# Shaping a nanobody against OsmC

The target is the osmotically inducible protein OsmC from Flavobacteriales: MGKAGFGQKIKKNIFIAMQVKLTHKKEFHSSISNGRGHSISIDNNTDVNSKGPSPMELVLMGVAGCSSIGIVRILKQQKTYFNNLEIIVDGKTKNSHPKIFTEIHAKVYVSGDVDSKKFYRAVDLTFKKYCSVSLTFSESTKIFYYVFVNNKQIFN

The starting binder is a 126-residue nanobody: QVQLVESGGGLVQPGGSLRLSCAASGSIIRFKDMGWYRQAPGKQRELVAHILYNDSTNYADSVKGRFTISRDNAKNTVYLQMNSLKPEDTAVYYCNEVELAPYSRDGKPVPSYSSWGQGTQVTVSS

Predicted complex (target, then binder):
Amino acid sequence: MGKAGFGQKIKKNIFIAMQVKLTHKKEFHSSISNGRGHSISIDNNTDVNSKGPSPMELVLMGVAGCSSIGIVRILKQQKTYFNNLEIIVDGKTKNSHPKIFTEIHAKVYVSGDVDSKKFYRAVDLTFKKYCSVSLTFSESTKIFYYVFVNNKQIFN
Amino acid sequence: QVQLVESGGGLVQPGGSLRLSCAASGSIIRFKDMGWYRQAPGKQRELVAHILYNDSTNYADSVKGRFTISRDNAKNTVYLQMNSLKPEDTAVYYCNEVELAPYSRDGKPVPSYSSWGQGTQVTVSS
């Protein structure tokens, strides 16, 4: 059952995009909001009285957050219970300006009665397919991951 | 750039004790997995003990019950307390971030390379 009209013509591209707004506060301190009731502070990494993370730290926070969401989603689909999940994300930059990330290393630690093979697959699938933040990086930034179950590194 | 300086080695009799220190500068070790390694003459470097970001520890079988790894985040320093030393413990001891075998995003294992300091010599003479 089709309705006449706009569905039979070339449609305009409609983009649904994420948007954030930065509001400068003082010096290098700013607030960034998403318009959905959430905000964070950012500041300069070199200020001892910094009011928030640096922009480069926000990139690493994005990797950690995105990877955790991907992992948790897959563990839920597997019906795999865990006690704790922690992710340590390190970024290595160029020695010369601009000091962009050349490597990002994600160490993923789960505790609990967790099957090691299922957990490895959840992490691997996340970084290979589902972590959009880490997948957004160009080939110039290499992404690495490590998998630990109950403080022991595991392998496929 | 992170610099790791090992110290505390020396000559000791069997059954003796030493405490090694690894002072880090240029980066905070708070969230890093740190390890002590040793290399005896003619042998490959081996992991002796490690301490993870959450202070969980693990030891090589040859040193369990005799060695204790610890971390002082305020001093940005990792320690190795070595008790009941044996001639077999004679080696140069190195501190480093734990050598782990990463996976690339495509799921392929990647060789890991580390740079090493000068270490600290421990000699247990019979």
């Amino acid at each position: 059952m089709g309705k006449a009209g706009f569905g039979q013509k070339i449609k305009k591209n409609i983009f649904i995009a994420m948007q954030v707004k930065l509001t400068h506060k003082k010096e290098f301190h700013s607030s960034i909001s998403n318009g959905r009731g959430h905000s964070i502070s950012i500041d300069n990494n070199t200020d001892v009285n910094s009011k928030g993370p640096s922009p480069m730290e926000l990139v690493l926070m994005g990797v950690a957050g995105c990877s955790s969401i991907g992992i948790v989603r897959i563990l839920k689909q597997q019906k795999t219970y865990f006690n704790n999940l922690e992710i340590i994300v390190d970024g290595k930059t160029k020695n010369s300006h601009p000091k962009i990330f050349t490597e990002i290393h994600a160490k993923v630690y789960v505790s609990g009665d967790v099957d090691s093979k299922k957990f490895y697959r959840a992490v691997d699938l996340t970084f290979k397919k589902y972590c959009s933040v880490s997948l957004t990086f160009s080939e110039s930034t290499k992404i690495f991951y490590y998998v630990f179950v109950n403080n022991k590194q595991i392998f496929n | 750039q992170v610099q790791l300086v090992e110290s505390g080695g020396g000559l000791v009799q069997p059954g003796g004790s030493l405490r090694l220190s690894c002072a880090a500068s240029g980066s905070i070790i708070r969230f890093k997995d740190m390890g002590w390694y040793r290399q005896a003459p003619g042998k490959q470097r081996e992991l002796v003990a490690h301490i993870l970001y959450n202070d969980s520890t693990n030891y090589a079988d040859s040193v369990k019950g005799r060695f204790t790894i610890s971390r002082d985040n305020a001093k940005n320093t990792v320690y190795l307390q070595m008790n009941s030393l044996k001639p077999e413990d004679t080696a140069v001891y190195y501190c480093n971030e734990v050598e782990l075998a990463p996976y690339s995003r495509d799921g392929k294992p990647v060789p890991s390379y580390s740079s090493w300091g000068q270490g600290t010599q421990v000699t247990v003479s019979s």

The site spans target strands, nearby helices and the tail ending at Asn156. CDR1 and CDR2 approach target Glu86, Ile88, Tyr109 and Asn151, while CDR3 runs along Ile143 to Phe148. Numbering is sequential along each chain, with no antibody scheme. Every structure and binding effect here is computed, and none is measured.

## The strands and the CDR2 edge

We begin with Phe31→Tyr + Pro102→Tyr + Ser104→Ala. Binder Phe31 rests on target Ile88, Pro102 lies against Phe144 and Tyr146, and Ser104 grazes Ile143 to Tyr145. This mutant is predicted to bind worse than the start. Both tyrosines keep the old partners and Ala104 meets Phe144, so the contacts leave the setback unexplained.

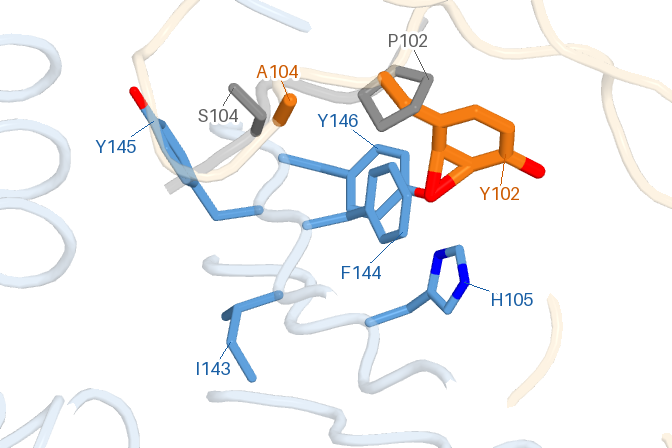
Pro102→Tyr + Ser104→Ala beside target Phe144, Tyr145 and Tyr146, with old side chains gray, new ones orange and target residues blue. These views use one predicted model apiece and draw its polar contacts as dashes; the text counts only contacts that most of the models share.

Now take Tyr53→Met + Leu100→Asp. Binder Tyr53 hydrogen-bonds to target Glu86 and leans on Ile88 and Tyr109, while Leu100 nestles against Lys107, Tyr146 and Phe148. Predicted binding is far weaker, and no reliable bound arrangement emerges. Losing the tyrosine or putting a charge against aromatic rings could each be responsible.

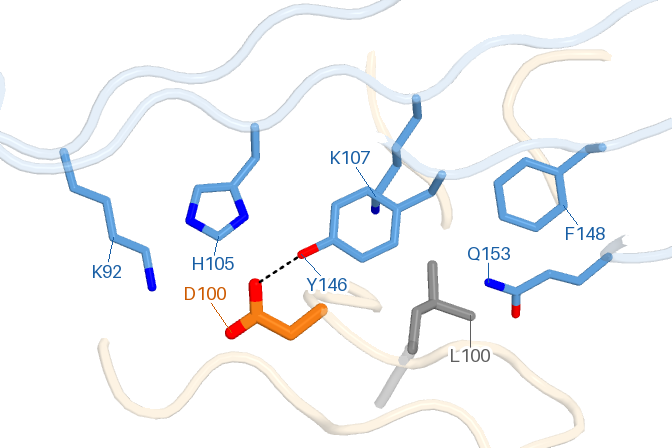
Leu100→Asp near target Lys107, Tyr146 and Phe148.

Next comes Lys32→Ser + Pro102→Gly + Ser104→Asp. Binder Lys32 only brushes target Asp90, and the other two lie along the strand around Phe144. The calculation favors this mutant, which becomes the running best. Ser32 grazes Lys107, Gly102 sits lightly by Tyr145 and Tyr146, and Asp104 settles against Phe144. Glycine may let the loop relax, although we cannot separate the three changes.

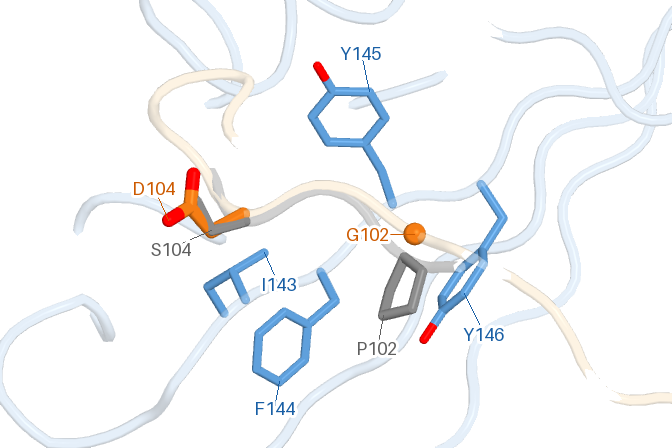
Pro102→Gly + Ser104→Asp alongside target Ile143 to Tyr146.

Consider Leu52→Ile + Asn54→Gln + Leu100→Arg. Binder Leu52 presses on target Asn151, Asn54 hydrogen-bonds to it, and Leu100 fills the Lys107, Tyr146 and Phe148 patch. The mutant underperforms the running best in silico. Both CDR2 residues leave Asn151. Arg100 retains Phe148 and bonds to Gln153 but gives up Lys107 and Tyr146. Binder Asp33 also loses its hydrogen bond to target Tyr109, suggesting a wider shift in fit.

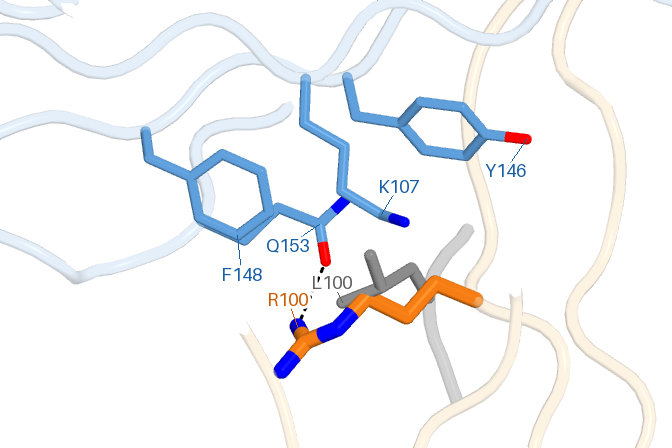
Leu100→Arg among target Lys107, Tyr146, Phe148 and Gln153.

With Ser32→Trp + Leu52→His, we replace a serine that skims target Lys107 and the leucine against Asn151. The pair is expected to hurt binding. Trp32 hardly reaches Asp90, His52 finds no stable partner, and the hydrogen bonds from binder Asp33 and Asn54 disappear. Leucine's shape may help hold this edge in place.

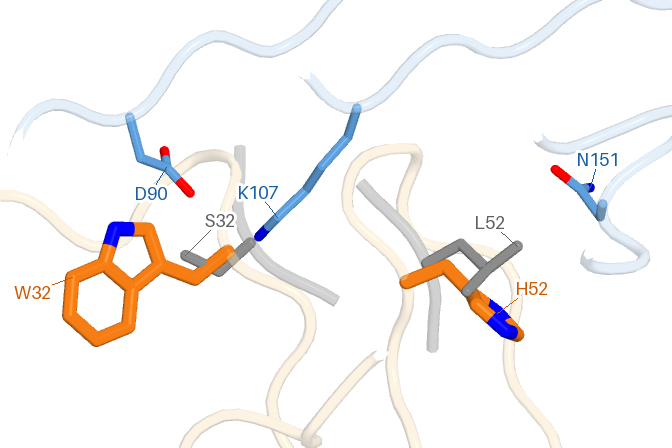
Leu52→His + Ser32→Trp near target Asp90, Lys107 and Asn151.

## The rim of the interface

In Ile28→Thr + Asp55→Gly, neither original binder residue has a lasting contact with the target. Predicted binding is stronger, so both changes join the running best. The new residues also stay clear of the target, though binder Tyr103 now lies against target Asn156. Any benefit is probably indirect, perhaps through loop shape.

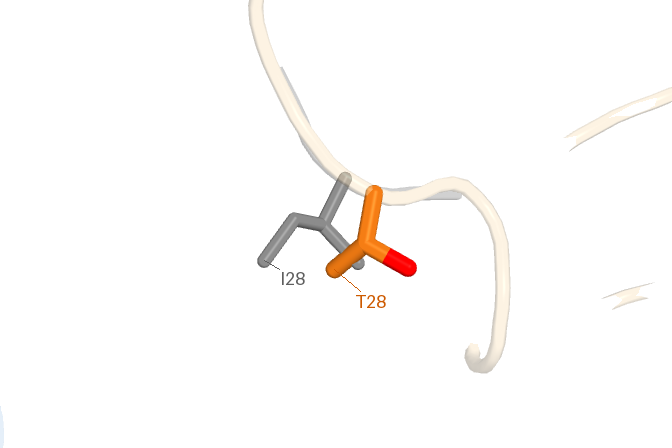
Ile28→Thr, with no target residue close enough to be drawn.

Ser114→Thr alters a CDR3 residue that likewise sits off the interface. The calculation sees essentially no difference, and we keep serine. Thr114 stays off the target too, while binder Ala101 gains packing on target Phe155 and Tyr103 loses its packing on Asn156. An extra methyl group here seems to matter little.

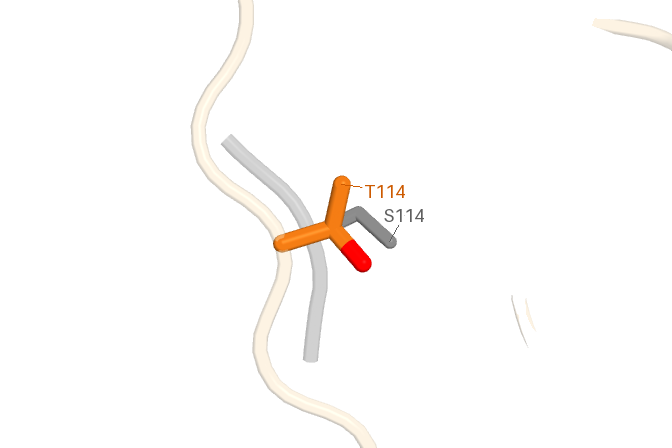
Ser114→Thr, with no target residue within drawing range.

## CDR3, the helices and the target's tail

We turn to Leu52→Asp + Tyr103→Gln. Binder Leu52 contacts target Asn151. Tyr103 lies against Tyr120, Tyr145, Phe155 and Asn156, pairs backbones with Tyr145, and hydrogen-bonds to the Asn156 backbone. This mutant is strongly disfavored by the calculation. Asp52 scarcely touches Asn151. Gln103 holds Tyr145 and bonds to Tyr120 but loses Phe155 and Asn156, so the large ring may be needed to reach the tail.

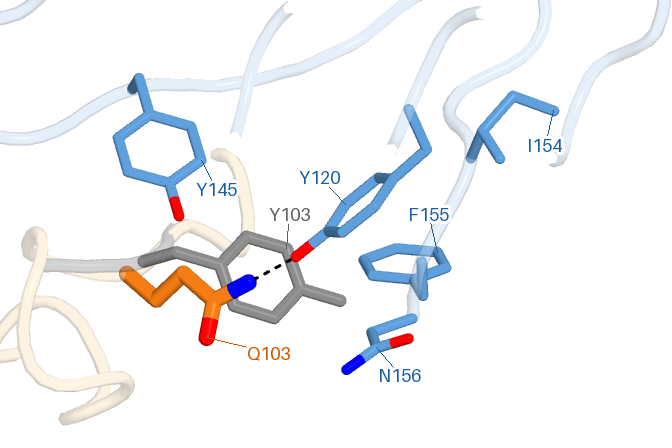
Tyr103→Gln amid target Tyr120, Tyr145, Phe155 and Asn156.

Pro109→Leu changes a binder residue with no persistent target partner. The mutant is predicted to bind better and takes over as the running best. Leu109 reaches target Phe155, while binder Tyr103 gives up its packing on Asn156. With only one change, we can credit the substitution, most likely because leucine covers a hydrophobic ring that proline does not reach.

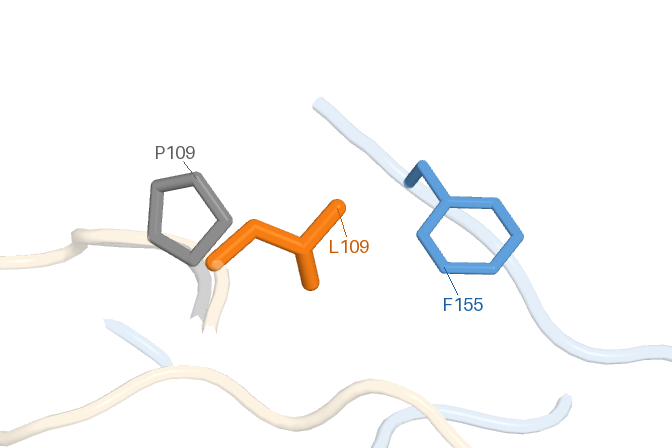
Pro109→Leu next to target Phe155.

What about Tyr103→Met + Asp104→Ile? Binder Tyr103 bridges target Tyr120, Tyr145 and the tail, and Asp104 rests on Phe144. The pair is expected to hurt considerably. Ile104 keeps Phe144, but Met103 holds only Tyr145. Hydrophobic character alone appears to be a poor substitute for the ring and its hydroxyl.

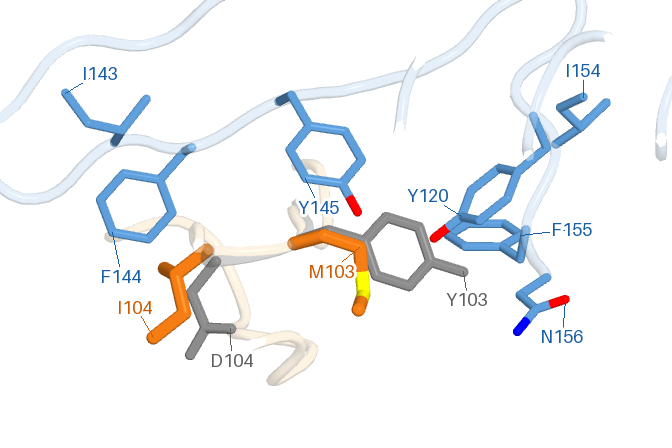
Tyr103→Met + Asp104→Ile near target Tyr120, Phe144, Tyr145 and Phe155.

The next mutant is Asn58→Tyr + Tyr103→His + Arg105→Phe. Binder Asn58 brushes target Lys152, Tyr103 makes the same bridge, and Arg105 lies on helix residues Leu135 and Ser138. It underperforms by a wide margin in silico. Tyr58 has no steady partner, while Phe105 extends its reach to Phe127, Ser134 and Ile143. His103 keeps Tyr120 and Tyr145 but misses the tail, a loss that may outweigh the added packing.

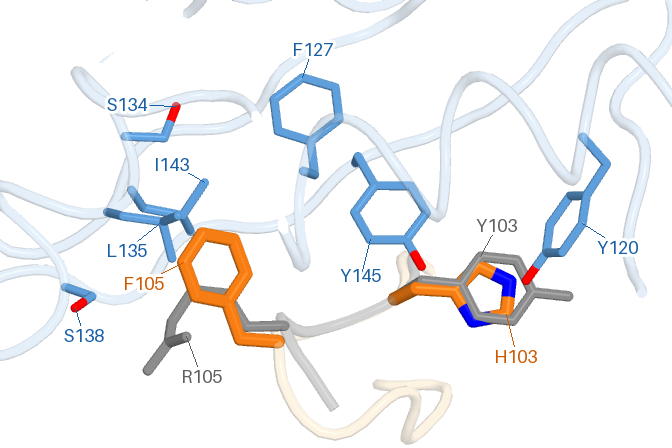
Tyr103→His + Arg105→Phe near target Tyr120, Phe127, Leu135, Ser138 and Tyr145.

Leu109→Lys replaces the binder leucine resting on target Phe155. Predicted binding is weaker. Lys109 makes no lasting contact, much like the original proline. Taken together, the three residues suggest that this position contributes when a nonpolar side chain settles on the ring.

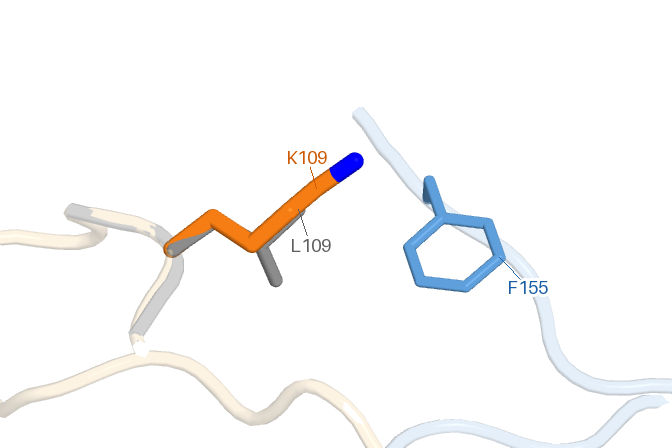
Leu109→Lys beside target Phe155.

## Across the strand surface

Now we have Asn58→Gly + Leu100→Ile. Binder Asn58 is in slight contact with target Lys152, and Leu100 touches Lys107, Tyr146 and Phe148. The calculation disfavors the pair. Gly58 is out of contact, and Ile100 keeps Lys107 and Tyr146 but loses Phe148. Branching nearer the backbone may keep isoleucine from spanning the patch.

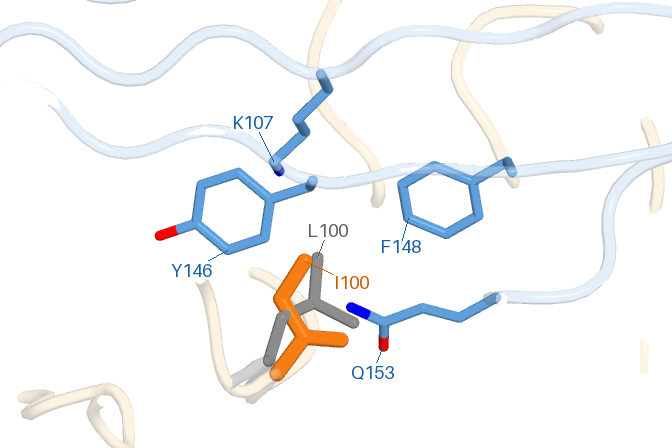
Leu100→Ile by target Lys107, Tyr146 and Phe148.

In Tyr53→Arg + Ser56→Gln, the binder's tyrosine spans target Glu86, Ile88 and Tyr109, and its serine hydrogen-bonds to Asn151. This mutant is predicted to bind worse. Arg53 forms a salt bridge with Glu86 and keeps Tyr109 but loses Ile88, and Gln56 only skims Asn151. Binder Asp33 and Asn54 lose their hydrogen bonds, and binder Glu97 loses its salt bridge to target Lys107. New bonds appear near target Lys92 and Thr93, hinting that the longer side chains tilt the nanobody.

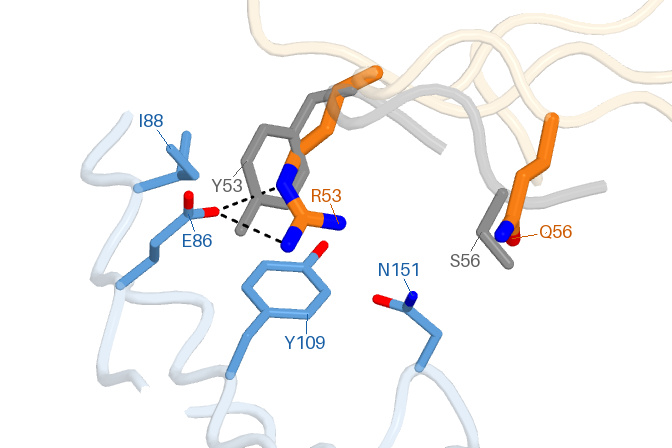
Tyr53→Arg + Ser56→Gln near target Glu86, Ile88, Tyr109 and Asn151.

Take Gly102→Ser + Tyr103→Thr. Binder Gly102 lightly touches target Phe144 to Tyr146, and Tyr103 reaches from Tyr120 and Tyr145 to the tail. Predicted binding is much weaker. Ser102 meets Phe144 and Tyr146, while binder Leu100 slips off Lys107. Thr103 keeps Tyr145 and bonds to Tyr120 but loses the tail, which is the likeliest cause.

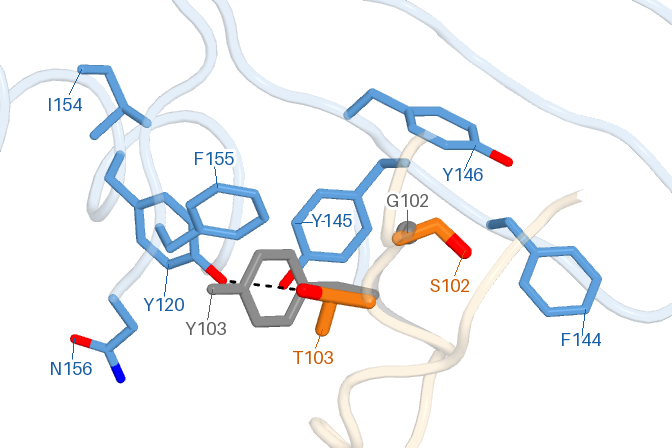
Gly102→Ser + Tyr103→Thr near target Tyr120, Phe144, Tyr145, Tyr146 and Phe155.

## What the site asks for

The best design overall carries Ile28→Thr + Lys32→Ser + Asp55→Gly + Pro102→Gly + Ser104→Asp + Pro109→Leu. It is predicted to bind far better than the start, with a confidently modelled interface.

Its sequence is: QVQLVESGGGLVQPGGSLRLSCAASGSTIRFSDMGWYRQAPGKQRELVAHILYNGSTNYADSVKGRFTISRDNAKNTVYLQMNSLKPEDTAVYYCNEVELAGYDRDGKLVPSYSSWGQGTQVTVSS

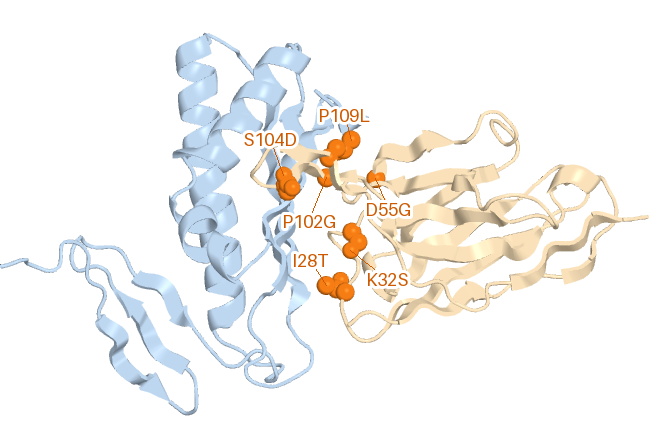
The whole final complex, with the target pale blue, the binder pale orange and side chains that differ from the start as orange spheres.

The predictions favor tyrosine at binder position 103, linking target Tyr120 and Tyr145 to Phe155 and Asn156. Every replacement loses the tail and comes with much weaker predicted binding, although each is accompanied by other changes. They also favor leucine at 109 against target Phe155, the clearest single effect, and leucine at 100 across Lys107, Tyr146 and Phe148.

In CDR2, the calculations prefer Tyr53 against target Glu86, Ile88 and Tyr109, with Leu52 and the short polar Asn54 and Ser56 around Asn151. The favored designs also keep binder Asp33 bonded to target Tyr109 and binder Glu97 paired with Lys107. Ser32, Gly102 and Asp104 are supported only as a group, as are Thr28 and Gly55.

The predictions argue against charge at binder positions 100 and 109, longer side chains facing target Asn151, and any trade that gives up the ring at 103 for contacts elsewhere.